The target is a Bacillota NTP pyrophosphohydrolase, annotated as including an oxidative damage repair enzyme.

Target sequence: MKSFGERNYDLNYWKRTGAYAVIQNDHRQFLCVEDIDGNLFLVGGGVEEKESPELALLRESIEETGHEIQIVEVIGKAERHWVSEKYPKDSQHNIGILYVCELLEKVAEPIEKETMRWVEFNYLEKHLFHEHHLYLIKQYLNIA

Starting antibody Fv, numbered sequentially along each chain: VH: EVTLKESGPALVKPTQTLTLTCTFSGFSSATGIYVVGWIRQPPGKALEWLANIYFPDIKNYNPSLKNRLTISKDTSKNQVVLTMTNMDPVDTATYYCARYDTTENDVWGQGTMVTVSS VL: DIQMTQSPSSLSASVGDRVTITCLASEDIYGLLAWYQQKPGKAPKLLIYAADNLDSGVPSRFSGSGSGTDYTLTISSLQPEDFATYYCQQDSIFSSTFGGGTKVEIK

Computed backbone of the complex, before any changes:
């Protein structure tokens, strides 16, 4: 498993597994969500207790976009160790499982305040918040 | 609390089609995301996954049995139906349905024994 | 198609013993692995999901570990109620494969 960053053993250890969707349209653009601070993420989020990664991803898609998705295949798994400004006493360990997905119909209004965006790869490469997600996308696209 | 019950024939003749129904009760939410699967176990042998269906209407089948299996749902009756064609004595097994969702991760029925013989 | 090779096929142990069961996947399954316990005449019961997460109500003597293709279920101190057959499962909504099972018997 590819790993980014290093654990800070002087801080509290906090582990989170998330499931994320890589969705492309016919124009080779990638579906992302942007939070109120302008940070760019893939559709997806944390796996909750008793939840499989695939079920988490299905749930997160409806919550964030209001759309159903079809999960097509697994891209891979990668991890990141980091310390956020929001939780400066926690050494965060994010594990991401990425899936190729297709966007389906909108079935609800999203409950998250995030905004859907379709972005070109060059924009994604510069702005995607999580480097371990970007790494997996580049492997899937066979780009160095 | 969700419970599942399998129903169908206990005895099937070779070449006949088996139809099994999984009925849910105690459902606390009709709008949750969930997966229903069918699994079988021949006497004294390992578990074998057959098929699953999940919201909205995505179906997956065991590749070795794909040509013989059909899974469908009837949400008005809280049922999932499995059809398996061209039954053979080697298909003698206990058949289970199982449901997975974001709030109750793993619920299995008690299983129903299906014997395939002349 | 993913194959799951589970070992041993059976073992004999005493109450209080540490028991280890292994599963090997034919390819990387990214930790998408479940462990089940089955007692005679009963449906399987989930123990571990996503390789290392205990299901609600499962005793802490059960643990899962592993990554890639190699996965392990451990029972730290075997109890009388733990004599059963154990199955691993590659757990995906695309398809699923169970291991051949491990029967844990009283020595």

All structures and outcomes here come from computational predictions, not from measurements.

The first candidate carries VL I93Q, in CDR-L3, where the isoleucine rests against target E54. Predicted binding is much weaker than for the starting sequence, which remains the working design. The variant cannot be placed reliably on the target, so its contacts are unknown. A flexible, polar glutamine may be a poor substitute for a branched hydrocarbon against the carbon stem of the glutamate.

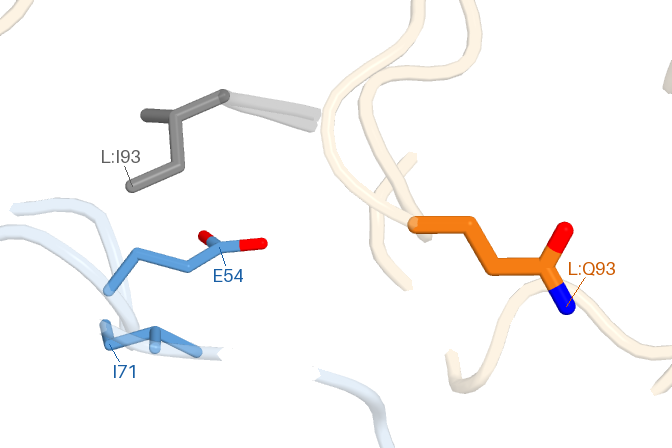
VL I93Q overlaid on the earlier pose, with the old side chain in gray, the new one in orange, and target E54 and I71 in blue. In every panel, a dashed line is a polar contact in that particular model; a bond that most other predictions lack is treated as absent in the text.

VH Y54F removes the hydroxyl from a CDR-H2 tyrosine that touches target L58. This candidate is a far poorer predicted binder and is set aside. No dependable pose emerges, and the leucine contact alone does not explain why so small an edit costs so much.

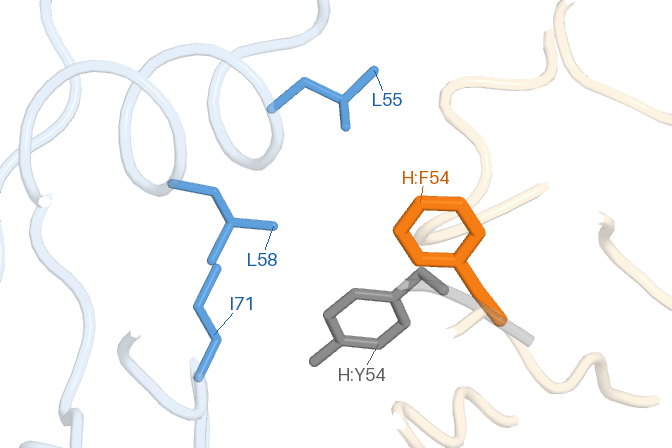
VH Y54F with target L55, L58 and I71.

At the same position, VH Y54T exchanges the ring lying against target L58 for a short, hydroxyl-bearing side chain. Predicted affinity is higher, and this becomes the working design. The threonine makes no consistent target contact, while VL F94 gains one with target E54. Taken with the phenylalanine result, this suggests that the position suits some polarity and does not need a ring.

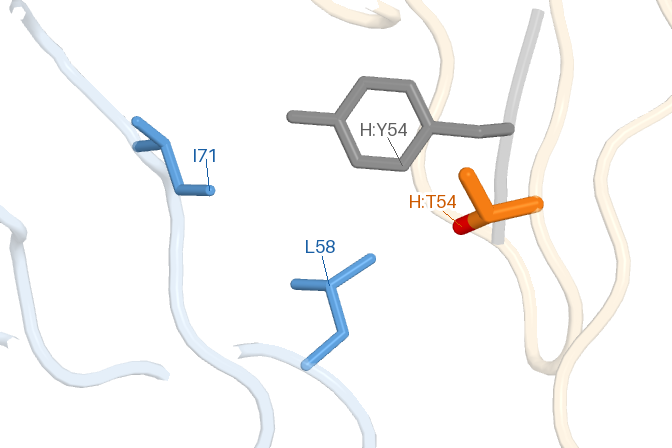
VH Y54T with target L58 and I71.

VH T102I alters a CDR-H3 threonine that sits against target E51 and L55. Predicted binding is essentially unchanged, so the threonine stays. Isoleucine keeps the contact with E51 but loses L55, and its extra hydrocarbon apparently brings no net benefit.

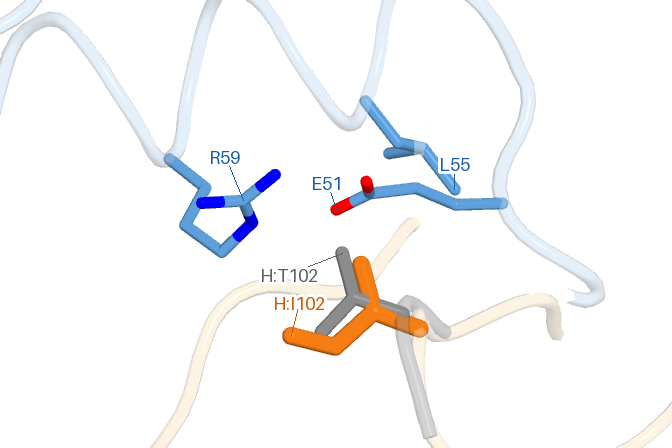
VH T102I beside target E51, L55 and R59.

In CDR-L1, VL Y30T replaces a tyrosine that lies across target V74, G76 and K77. The edit is predicted to weaken binding greatly and is dropped. The modelled complex is too uncertain to assign new contacts. Threonine is probably too short to cover the stretch of strand that the flat ring spans, especially over glycine, where the backbone lies open.

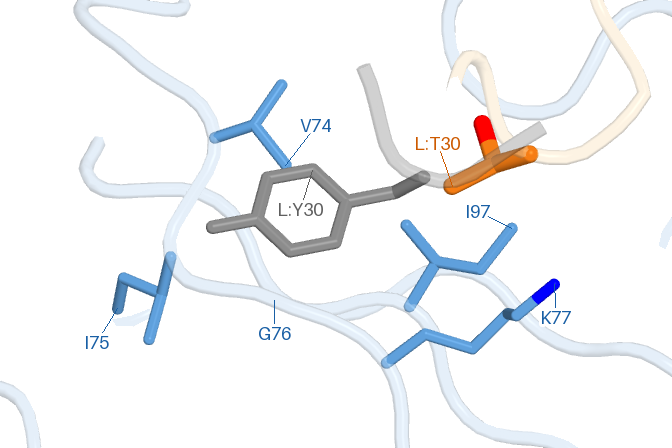
VL Y30T with target V74, I75, G76, K77 and I97.

The next candidate has VH P56N, at a CDR-H2 proline touching target E68. Predicted binding is much stronger, and the edit joins VH Y54T in the working design. Asparagine stays against E68 and adds a hydrogen bond to it, while neighboring VH F55 gains contacts with target L58 and I62. In exchange, VH I33 loses target I62, VH N105 loses a hydrogen bond to target K50, and VL F94 loses target E54. The gain plausibly comes from offering the carboxylate a hydrogen-bond donor, which proline lacks, and perhaps from letting the loop settle differently.

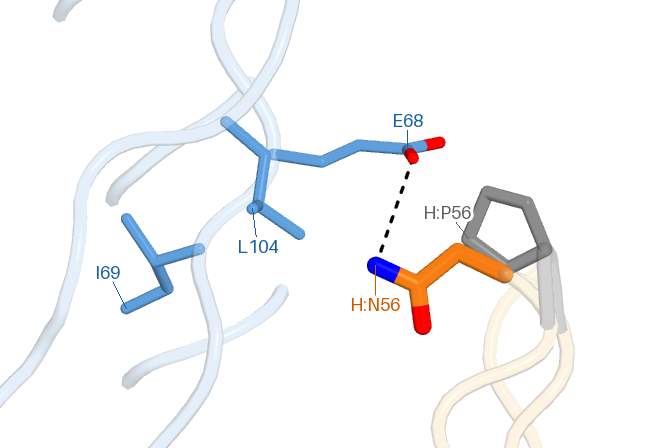
VH P56N, with the previous binder overlaid on the new pose, near target E68, I69 and L104.

VH F55N puts a small amide in place of the CDR-H2 ring that now meets target L58, I62 and E68. Predicted affinity is far lower, and the phenylalanine is retained. Asparagine finds no lasting partner on the target. Elsewhere, VH I58 leaves target Q70, and VL F94 loses target V72 and E73 while regaining E54. Changes in both chains suggest that the cost involves a wider shift along the target strand.

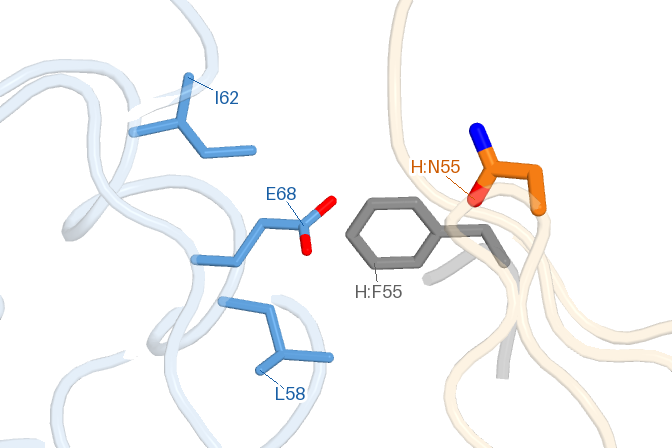
VH F55N with target L58, I62 and E68.

VL S92D changes a CDR-L3 serine that hydrogen-bonds to target E54 in the working design. The edit is computed to be strongly unfavorable and is not kept. Aspartate puts a negative charge close to the glutamate, so a hydrogen bond most likely gives way to repulsion.

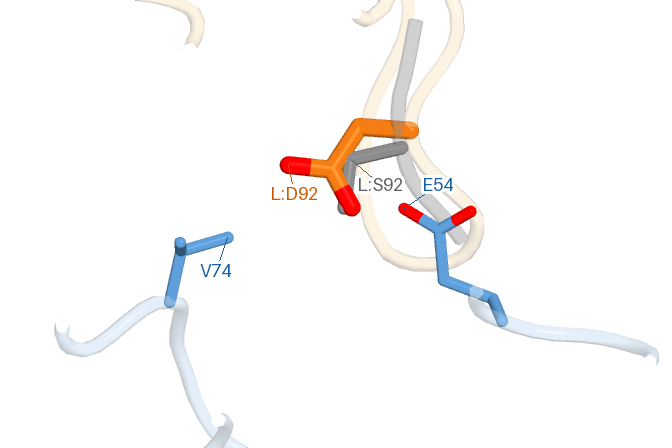
VL S92D near target E54 and V74.

Further along that loop, VL F94L replaces a ring that contacts target I71, V72, E73 and V74. This candidate is a better predicted binder and becomes the working design. Leucine keeps I71, V72 and E73 but no longer reaches V74. The contacts alone do not account for the gain, though a smaller hydrophobic side chain may fit the strand more comfortably.

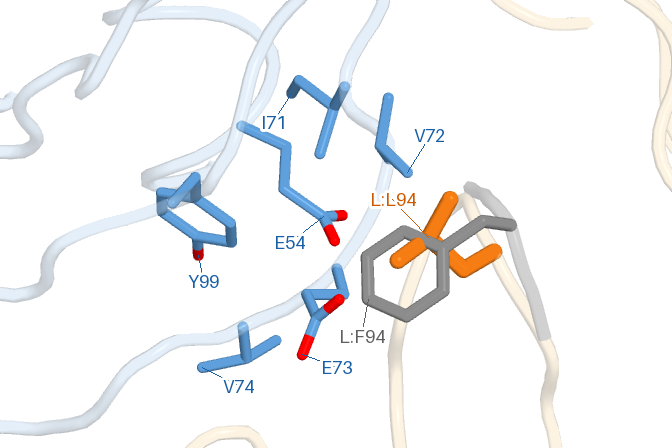
VL F94L with target E54, I71, V72, E73, V74 and Y99.

VH T102Y introduces a large aromatic side chain where the threonine now touches target E51, L55 and R59. Predicted binding is weaker, leaving the working design as it is. Tyrosine keeps E51 and R59, but both it and VH Y100 lose target L55. Since isoleucine also lost L55 at no evident cost, the likelier problem is the ring's bulk disturbing the rest of CDR-H3.

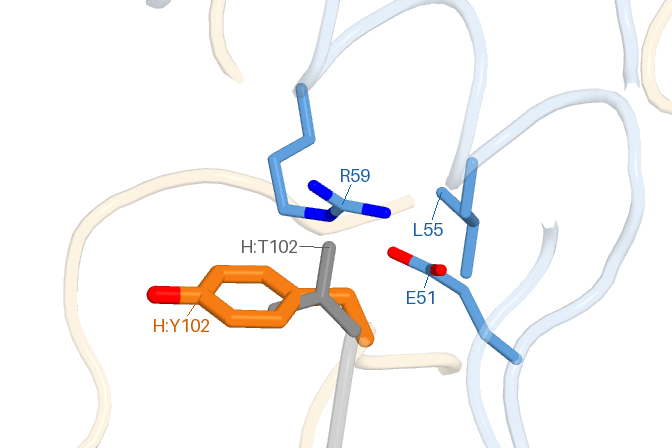
VH T102Y beside target E51, L55 and R59.

VH F55S substitutes serine for the phenylalanine, which at this stage rests on target I62 and E68. Predicted affinity is about the same, and the edit is not carried forward. Serine has no stable target contact, and VH N56 loses its hydrogen bond to target E68. However, VH T31 now meets target R59 and VH V35 meets target L55, which may compensate. The ring is therefore dispensable in this background, which, unlike that of the asparagine candidate, includes VL F94L.

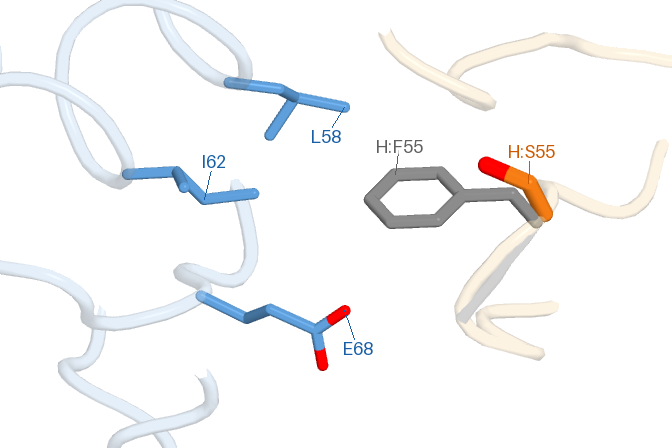
VH F55S with target L58, I62 and E68.

In CDR-H1, VH I33M changes an isoleucine seated against L58 and R59 on the target helix. The result is a much poorer predicted binder, so isoleucine stays. Methionine keeps R59 but trades L58 for target I62, and the hydrogen bond from VH N56 to target E68 disappears. The longer, unbranched chain may sit differently on the helix and displace CDR-H2.

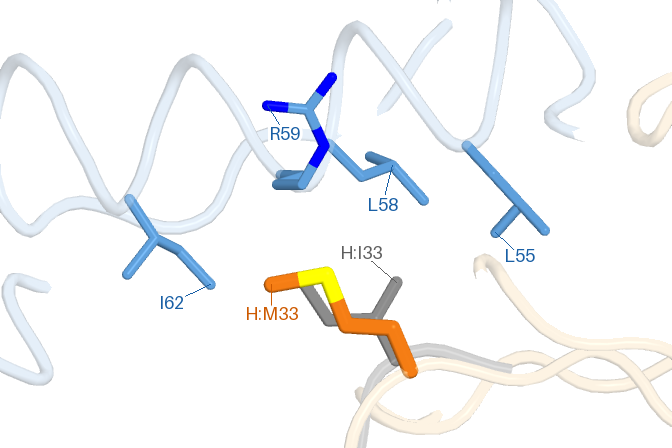
VH I33M with target L55, L58, R59 and I62.

VH F55M swaps the ring against target I62 and E68 for a flexible hydrophobic chain. This is predicted to weaken binding and is not adopted. Methionine only grazes target L58 and E68, while VH I33 gains target I62 and VH Y100 loses target L55. Because serine is tolerated here, hydrophobicity cannot explain the ranking, and the outcome seems to depend on how the surrounding loops adjust.

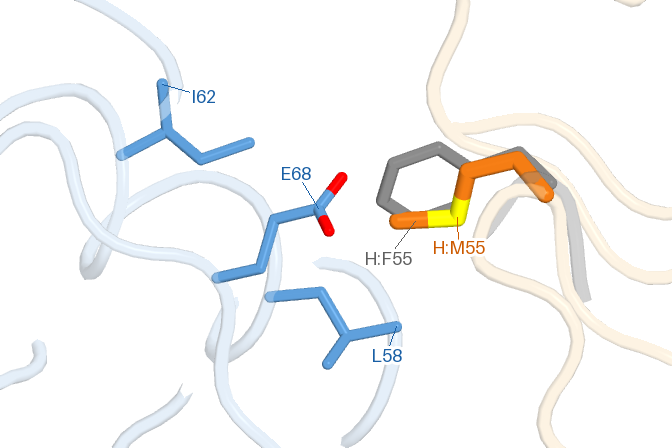
VH F55M with target L58, I62 and E68.

VH T103K places a positive charge at a CDR-H3 position where threonine just brushes target K50. Predicted binding is little changed, and the working design keeps its threonine. Lysine makes only glancing contact with target E48 and K50, probably too little for either attraction or repulsion to matter.

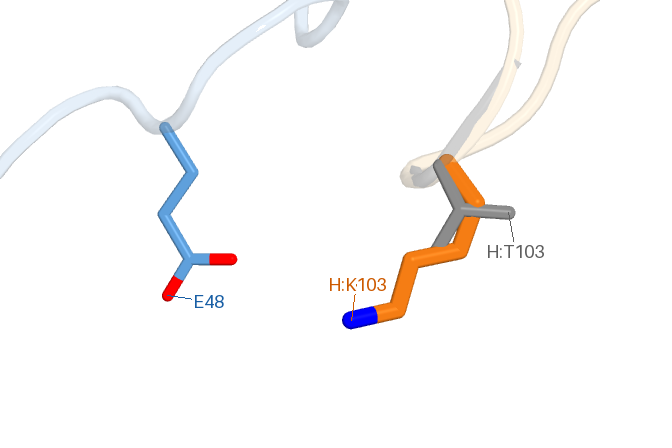
VH T103K near target E48.

The best design of the series combines VH Y54T, VH P56N and VL F94L. Its predicted binding is much stronger than that of the start, and its interface is modelled with confidence.

Final sequence: VH: EVTLKESGPALVKPTQTLTLTCTFSGFSSATGIYVVGWIRQPPGKALEWLANITFNDIKNYNPSLKNRLTISKDTSKNQVVLTMTNMDPVDTATYYCARYDTTENDVWGQGTMVTVSS VL: DIQMTQSPSSLSASVGDRVTITCLASEDIYGLLAWYQQKPGKAPKLLIYAADNLDSGVPSRFSGSGSGTDYTLTISSLQPEDFATYYCQQDSILSSTFGGGTKVEIK

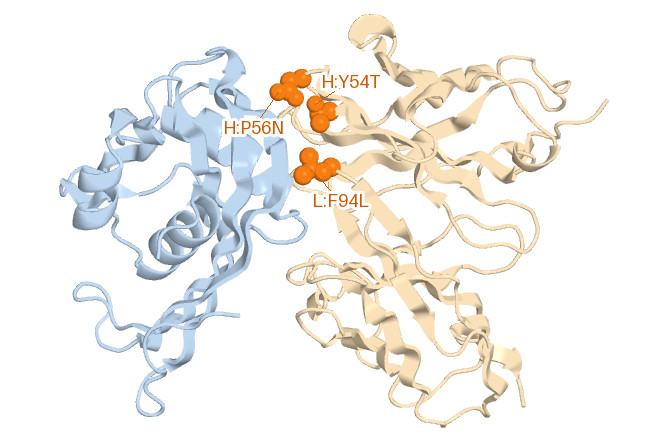
The final complex, with the target in pale blue, the binder in pale orange, and the side chains that differ from the start as orange spheres.

The predictions favor a binder that covers both the target helix from P53 to I62 and the strand residues from E68 to K77. On the helix, they favor branched hydrophobic side chains at VH 33, against target L58 and R59, and at VL 93, against target E54. A compact residue suits VH 102, with VH Y100 nearby on target L55. Along the strand, they favor a broad tyrosine ring at VL 30, over target V74, G76 and K77, and leucine rather than phenylalanine at VL 94, against target I71 to E73.

The preferred partners for two of the target's glutamates are neutral hydrogen-bond donors: VH N56 for E68 and VL S92 for E54. A small, polar threonine is favored at VH 54, even without a steady contact. Other modelled contacts are untested by edits: VH I58 on target Q70, VL L32 on target P53, and VH N105, VL Y49 and VL S56 around target K50.

The predictions argue against a negative charge at VL 92, glutamine at VL 93, a short side chain at VL 30, methionine at VH 33, phenylalanine at VH 54 and a bulky ring at VH 102. At VH 55, phenylalanine and serine fare alike while asparagine and methionine are computed to be unfavorable, so substitutions there are best judged by their effect on the whole interface.